# Fitting a nanobody to an ArsR family regulator

The nanobody covers a patch of an ArsR family transcriptional regulator from a Phycisphaerae bacterium, where two helical stretches, a short piece of strand and adjoining loops present both charged and hydrophobic side chains.

Target sequence: MTTKARAKPSLPDEVFSKIAPVLRVLGHPDRLRIVDLLLREDVTVADVAERLDLAPNAVSQHLSGMAAHSIVRRHRDGRRVYYRVVHPVAKSLLQCMYRNAPRGRRR

Starting nanobody: EVKLVESGGGLVQPGGSLRLSCAASGSNFSRYTMGWYRQTPGKQRDLVADIDDFGVIKYGDSVKGRFTISRDNTKNTVYLQMNSLKPEDTAVYYCYGQRFRGAAYWGQGTQVTVSS

The two are predicted to dock like this:
Amino acid sequence: MTTKARAKPSLPDEVFSKIAPVLRVLGHPDRLRIVDLLLREDVTVADVAERLDLAPNAVSQHLSGMAAHSIVRRHRDGRRVYYRVVHPVAKSLLQCMYRNAPRGRRR
Amino acid sequence: EVKLVESGGGLVQPGGSLRLSCAASGSNFSRYTMGWYRQTPGKQRDLVADIDDFGVIKYGDSVKGRFTISRDNTKNTVYLQMNSLKPEDTAVYYCYGQRFRGAAYWGQGTQVTVSS
Repeated sequence: MTTKARAKPSLPDEVFSKIAPVLRVLGHPDRLRIVDLLLREDVTVADVAERLDLAPNAVSQHLSGMAAHSIVRRHRDGRRVYYRVVHPVAKSLLQCMYRNAPRGRRR
Repeated sequence: EVKLVESGGGLVQPGGSLRLSCAASGSNFSRYTMGWYRQTPGKQRDLVADIDDFGVIKYGDSVKGRFTISRDNTKNTVYLQMNSLKPEDTAVYYCYGQRFRGAAYWGQGTQVTVSS
């Protein structure tokens, strides 16, 4: 008795249409750095700017652009305002980047 | 830090069902990947199921279709519904929790025994 591998079906066309804009928005090094930090910690715009050595207005613009595509969402905890990642593709992309990072480079 | 307490283990006949619970104490439960590993004597821990902070679920191949993981962030609890249990499901089941790229936390384990 022989066992044959089955071809797996491709994704529905609508998945490509829905996800492509998300990937396009994330296709910026500073946005990827912001997402990496937000996946780890609840931080303010000022914290992100300091940690990543970015201008606060640039961080705000990046967050605004990502929020427009439902990648991040603003939260309030008392007086602190912070952002959280809310799109699973963003987390998966970062995990993929960690898995595929070249050996011997600074982490 | 996070403390994890499992409950719901026990002895059950083949074909039976059990529901495991894992209550987490500490902050930020909603940011954790929560899940279950199991271990038989002399072997490494194997993934049973986990569910991340976005609700994305993974199952081990041997339990897919029989076990269901879920979480309730209002009660800081993760559940494992185990149906159609087999003798080979006998193990110590460990709850775990982990934040993105952070340290993993483990419960003390609960025994599940599937036997006549």

Nothing here is measured in a laboratory: the structures are predicted, and each effect is judged from the computed interface. Numbering runs sequentially along each chain and follows no antibody scheme. Every candidate changes the baseline, the best nanobody so far.

## 1. R31E/F54N

In CDR1, Arg31 forms a salt bridge with target Asp42 and hydrogen bonds to the backbone of Leu38 and Leu39. In CDR2, Phe54 rests against target Leu39, Val85 through Pro88, and Lys91. What happens with glutamate at 31 and asparagine at 54?

The calculation strongly disfavors the pair and finds no reliable pose. An acid near Asp42, the loss of ring packing, or both could be responsible.

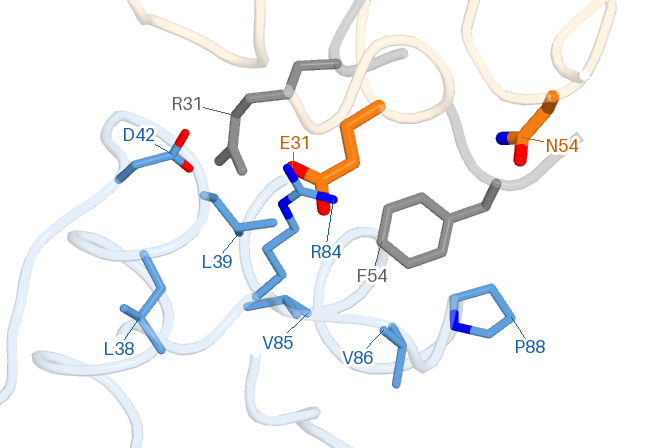
R31E/F54N near target Asp42, Arg84 and Pro88, with old side chains gray, new ones orange and target residues blue. Dashes in these pictures mark polar contacts in a single prediction; some don't hold up in repeat predictions, and the text doesn't count them.

## 2. F54W

Binder Phe54 lies along the target loop from Val86 to Pro88. How does the larger tryptophan fare there?

It underperforms badly in silico, leaving the docking uncertain. Since this is the only change, the site seems sensitive to ring size or shape.

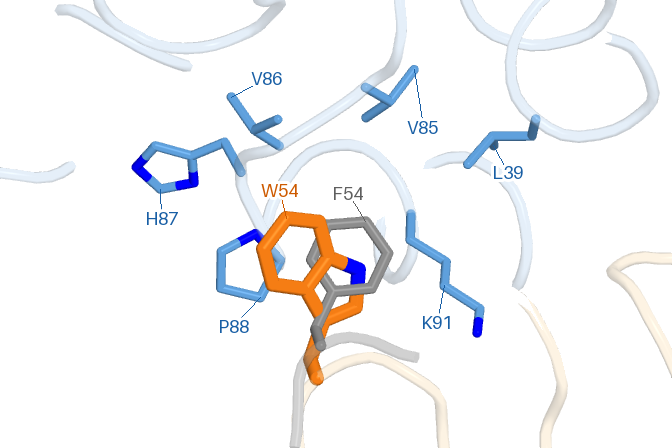
F54W beside target Val86, His87, Pro88 and Lys91.

## 3. F100S/R101F

In CDR3, Phe100 contacts target Leu39, Lys91, Gln95 and Tyr98, while Arg101 leans on target Arg40 and Tyr98. What if serine takes position 100 and phenylalanine takes 101?

The predicted effect is sharply negative, with no dependable complex. A ring at 101 may be unable to substitute for one at 100, though neither change is isolated.

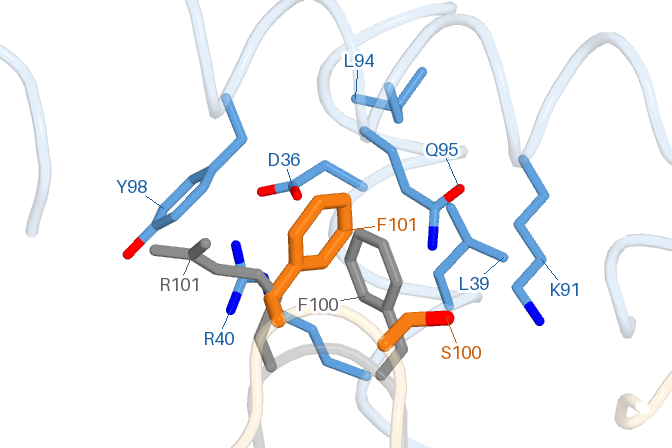
F100S/R101F with target Leu39, Arg40, Gln95 and Tyr98.

## 4. R31Q/R99N

Binder Arg31 pairs with target Asp42, and binder Arg99 hydrogen bonds to the backbone of target Arg40. What follows when both become neutral amides?

The candidate is heavily disfavored and cannot be placed with confidence. Losing positive charge near the target's acidic Glu41 and Asp42 is a plausible cause.

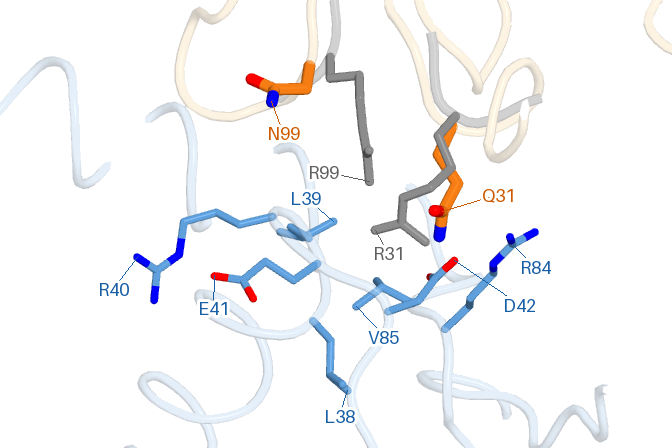
R31Q/R99N near target Arg40, Glu41, Asp42 and Arg84.

## 5. D53E/R101M

In CDR2, Asp53 forms a salt bridge with target Lys91. Binder Arg101 touches target Tyr98 and the similarly charged Arg40. How do glutamate at 53 and methionine at 101 compare?

The pair outperforms in silico and becomes the baseline. Glu53 keeps the bridge and also packs against Lys91, Met101 retains the Arg40 and Tyr98 contacts, and binder Phe100 now reaches target Leu94. The longer acid, relief of charge repulsion, or both may help.

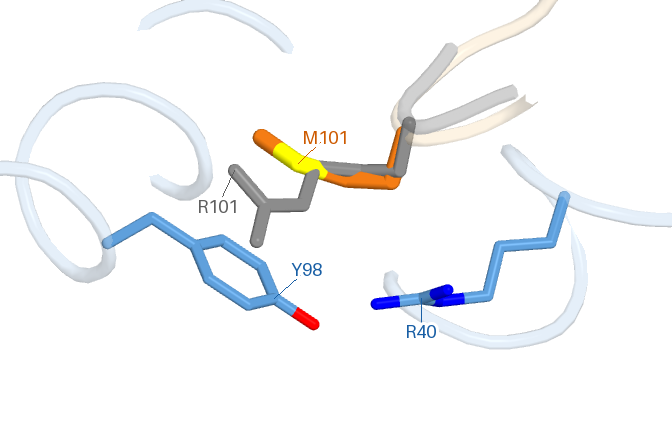
R101M beside target Arg40 and Tyr98.

## 6. E53Y/F100R

Binder Glu53 pairs with target Lys91, and Phe100 nestles among target Leu39, Lys91, Leu94, Gln95 and Tyr98. What do tyrosine at 53 and arginine at 100 bring?

They bring a large negative predicted effect and no trustworthy pose. The pair removes a salt bridge and probably puts charge against a largely nonpolar surface.

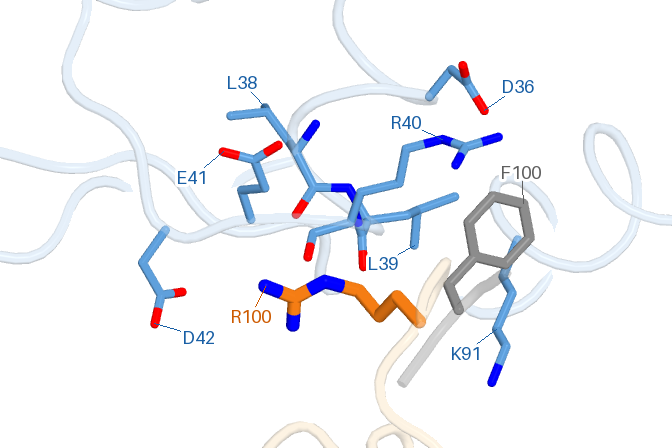
F100R, laid onto the earlier design's pose, with target Leu39, Arg40 and Lys91.

## 7. F54H/F100N

Binder Phe54 covers the loop around target Pro88, and Phe100 covers target Leu39 and Leu94. How does the calculation respond to histidine and asparagine, respectively?

It strongly disfavors them, and the binding mode is unresolved. These smaller, more polar side chains likely supply less hydrophobic packing.

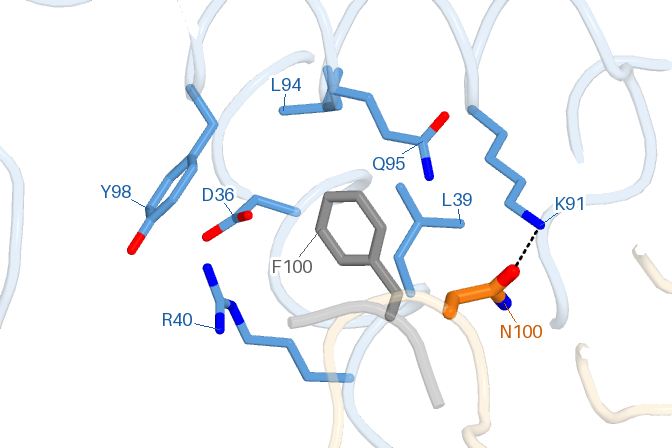
F100N among target Leu39, Leu94, Gln95 and Tyr98.

## 8. N28I/E53R

In CDR1, Asn28 hydrogen bonds to target Asp42, while binder Glu53 bridges to target Lys91. What comes of isoleucine at 28 and arginine at 53?

The candidate falls far below the baseline in silico, without a credible pose. Isoleucine's side chain cannot hydrogen bond, and arginine may repel Lys91.

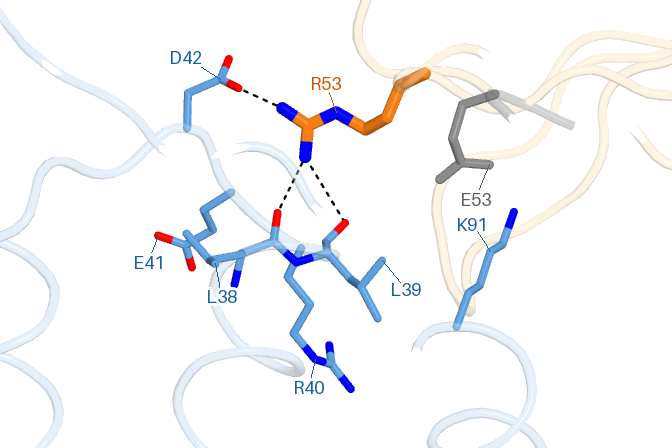
E53R with target Leu39, Asp42 and Lys91.

## 9. F54H/R99N/F100L

In this baseline, Arg99 bonds to the backbone of target Arg40 and pairs with Asp42, while the binder's Phe54 and Phe100 both touch target Lys91. What if 54, 99 and 100 become histidine, asparagine and leucine?

The predicted effect is strongly negative, and no firm placement emerges. Leucine preserves hydrophobic character, but its effect cannot be separated from the altered ring at 54 or the lost charge at 99.

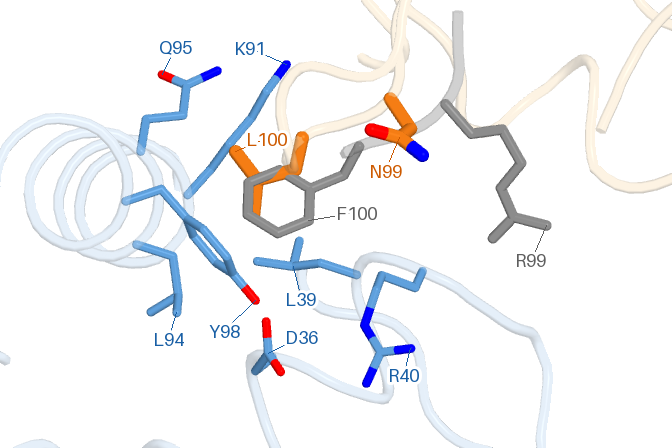
R99N/F100L near target Leu39, Arg40, Leu94 and Tyr98.

## 10. E53Q

Binder Glu53 both packs against target Lys91 and pairs with its charge. How does glutamine, similar in shape but uncharged, perform?

The predicted effect is about neutral, and the baseline keeps Glu53. Gln53 preserves the packing and hydrogen bonds to Lys91, suggesting that a neutral partner can stand in for the salt bridge.

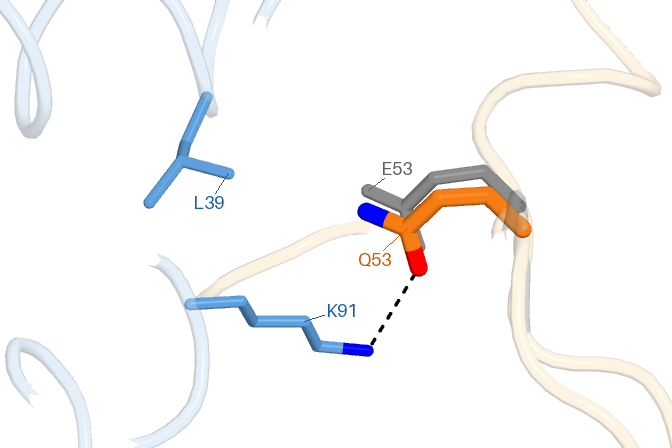
E53Q beside target Leu39 and Lys91.

## 11. E53R

What happens when Glu53, the binder's partner for target Lys91, becomes arginine with nothing else altered?

The calculation disfavors it by a wide margin and yields no reliable complex. Repulsion from Lys91, perhaps with crowding, is the likely reason. This change alone could account for candidate 8.

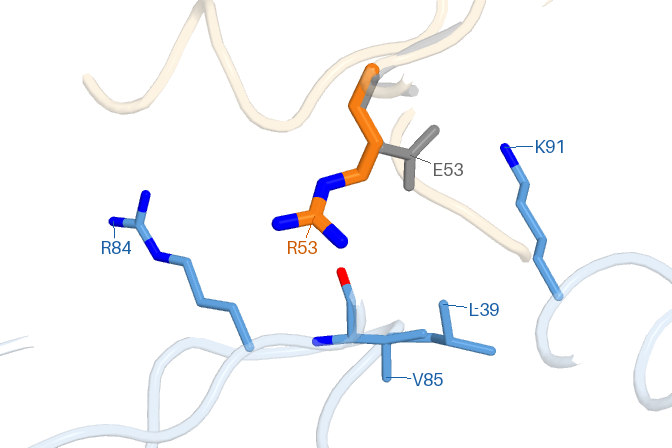
E53R, laid onto the earlier design's pose, near target Arg84, Val85 and Lys91.

## 12. D52V/R99L/F100V

Binder Asp52 only grazes target Lys91, Arg99 engages target Arg40 through Asp42, and Phe100 lies against the helix bearing target Leu94. How do valine, leucine and valine fare in their places?

They underperform severely in silico, with the pose left in doubt. Aliphatic side chains cannot reproduce arginine's polar bonds, and valine probably covers less than phenylalanine.

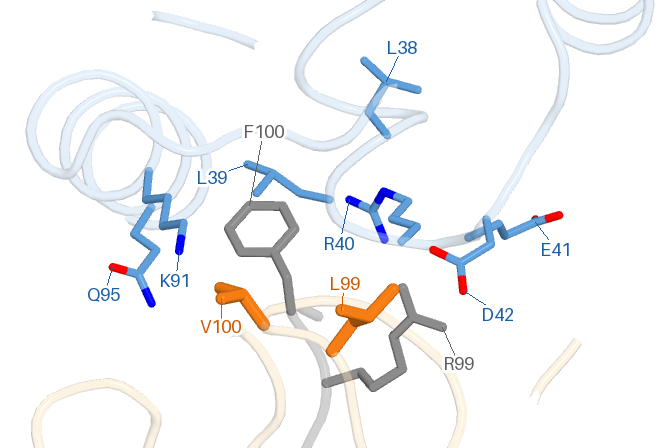
R99L/F100V with target Leu39, Arg40, Asp42 and Gln95.

## 13. F54D/R99I

Binder Phe54 contacts target Val85 through Pro88, and Arg99 pairs with target Asp42. What is the effect of aspartate at 54 and isoleucine at 99?

The prediction is strongly negative and offers no convincing arrangement. Each site plausibly receives unsuitable chemistry: a charge where a ring packs, and a hydrocarbon where charges pair.

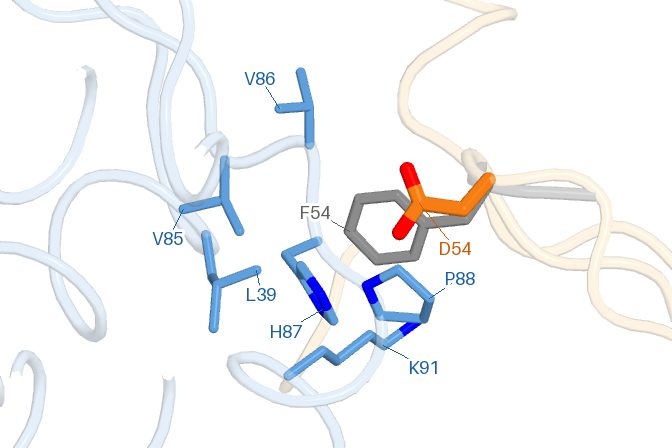
F54D, laid onto the earlier design's pose, beside target Val85, Val86, His87 and Pro88.

## 14. G102Q

Gly102 in CDR3 has no consistent contact with the target. What does a glutamine side chain do here?

It is favored by the calculation and joins the baseline. Gln102 merely brushes target Arg40, but binder Arg99 gains hydrogen bonds to the backbone of target Leu38, Leu39 and Glu41, while binder Arg31 loses its bond to Leu38. The benefit may be indirect, with the loss of a flexible glycine settling CDR3.

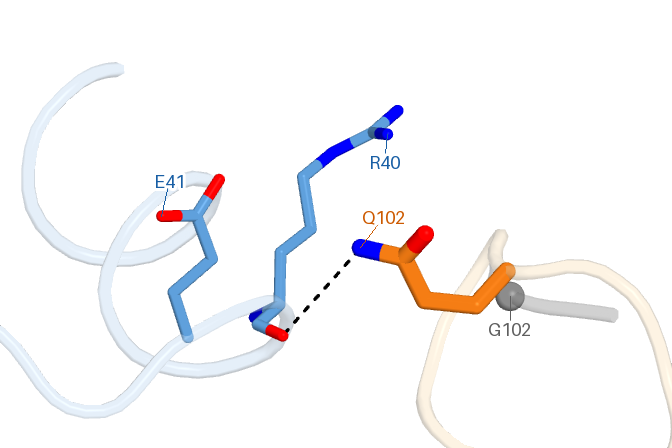
G102Q near target Arg40 and Glu41.

## 15. R31N/V56K/A103P

Binder Arg31 pairs with target Asp42 but also presses against the target's positive Arg84. Val56 in CDR2 and Ala103 in CDR3 make no lasting contact. What if they become asparagine, lysine and proline, in that order?

The predicted effect is positive, and all three are carried forward. Asn31 packs against Arg84 and hydrogen bonds to it, Lys56 skims target Ser92, and Pro103 has no steady partner. Trading repulsion for a hydrogen bond may help, although no single change can take the credit.

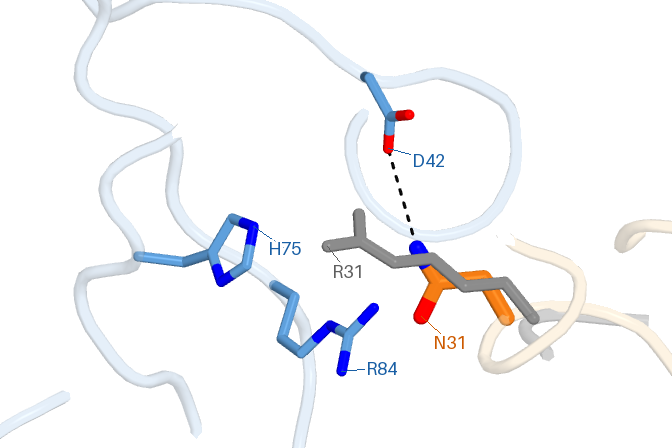
R31N with target Asp42, His75 and Arg84.

## 16. E53Q/R99S

Binder Glu53 pairs with target Lys91, while Arg99 now bonds to the target backbone from Leu38 to Glu41 and bridges to Asp42. How do glutamine at 53 and serine at 99 compare?

They underperform greatly in silico, and no pose is dependable. Because E53Q alone is neutral on an earlier baseline, suspicion falls on serine, which lacks arginine's reach and charge.

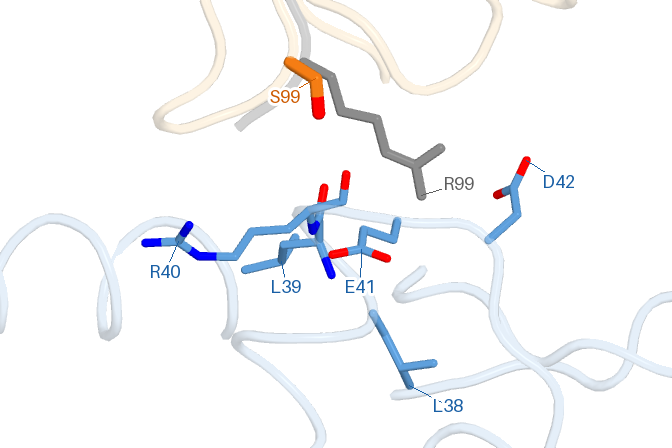
R99S, laid onto the earlier design's pose, beside target Leu38 through Asp42.

## 17. T33Q/E53Y/F54W

Thr33 in CDR1 lightly touches target Lys91, Glu53 pairs with that lysine, and Phe54 spans target Val85 through Pro88. What results from glutamine, tyrosine and tryptophan at these binder positions?

The calculation strongly disfavors the set. Gln33 still hardly meets Lys91, Tyr53 gives up the salt bridge for a hydrogen bond to the Val85 backbone, and Trp54 contacts only Pro88 and Lys91. The larger ring seems to fit less well, consistent with candidate 2, though the lost bridge may contribute.

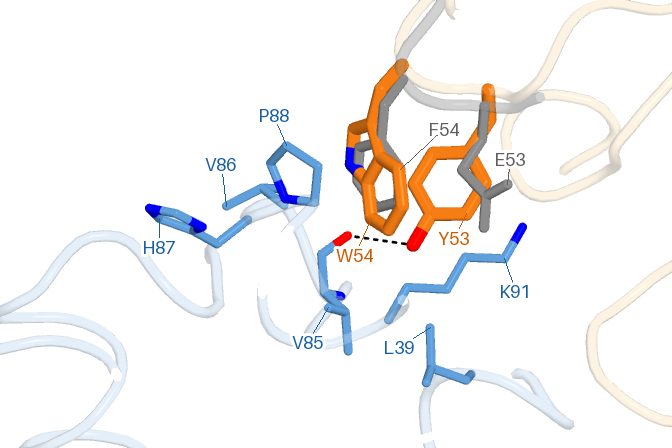
E53Y/F54W near target Val85, Pro88 and Lys91.

## 18. F54I/R99V/F100V

Binder Phe54 sits by target Pro88, Arg99 by target Asp42, and Phe100 by target Leu94. What happens with isoleucine at 54 and valine at the other two?

The predicted effect is large and negative, with no secure placement. These short, branched side chains probably replace neither the broad rings nor arginine's hydrogen bonds.

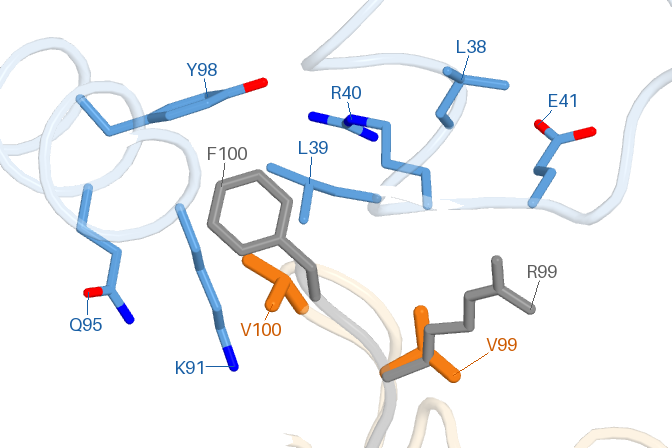
R99V/F100V, laid onto the earlier design's pose, with target Leu39, Arg40, Lys91 and Tyr98.

## What the target wants from a binder

The best design overall is candidate 15, which carries R31N/D53E/V56K/R101M/G102Q/A103P. It far outperforms the starting nanobody in silico, and its interface is predicted with confidence.

Its sequence: EVKLVESGGGLVQPGGSLRLSCAASGSNFSNYTMGWYRQTPGKQRDLVADIDEFGKIKYGDSVKGRFTISRDNTKNTVYLQMNSLKPEDTAVYYCYGQRFMQPAYWGQGTQVTVSS

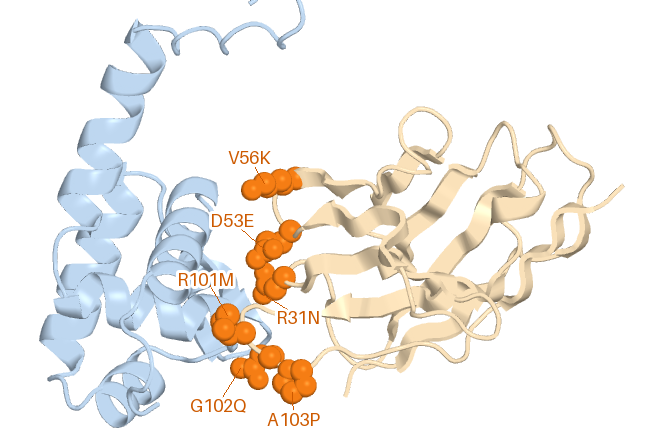
The whole final complex, with the target pale blue, the binder pale orange and side chains that differ from the start as orange spheres.

The predictions favor phenylalanine at binder position 54, against target Val85 through Pro88, and at 100, against target Leu39 and the helix from Lys91 to Tyr98. They also favor arginine at 99, reaching the target backbone from Leu38 to Glu41 and the charge of Asp42. The case for 99 and 100 rests on combined changes. Position 53 suits glutamate as a partner for target Lys91, with glutamine comparable when tried alone.

Around this core, the favored designs put uncharged side chains beside the target's arginines, with Asn31 at Arg84 and Met101 at Arg40, and have glutamine in place of glycine at 102. The predictions argue against arginine at 53, tryptophan at 54, and combinations that give up either phenylalanine or Arg99.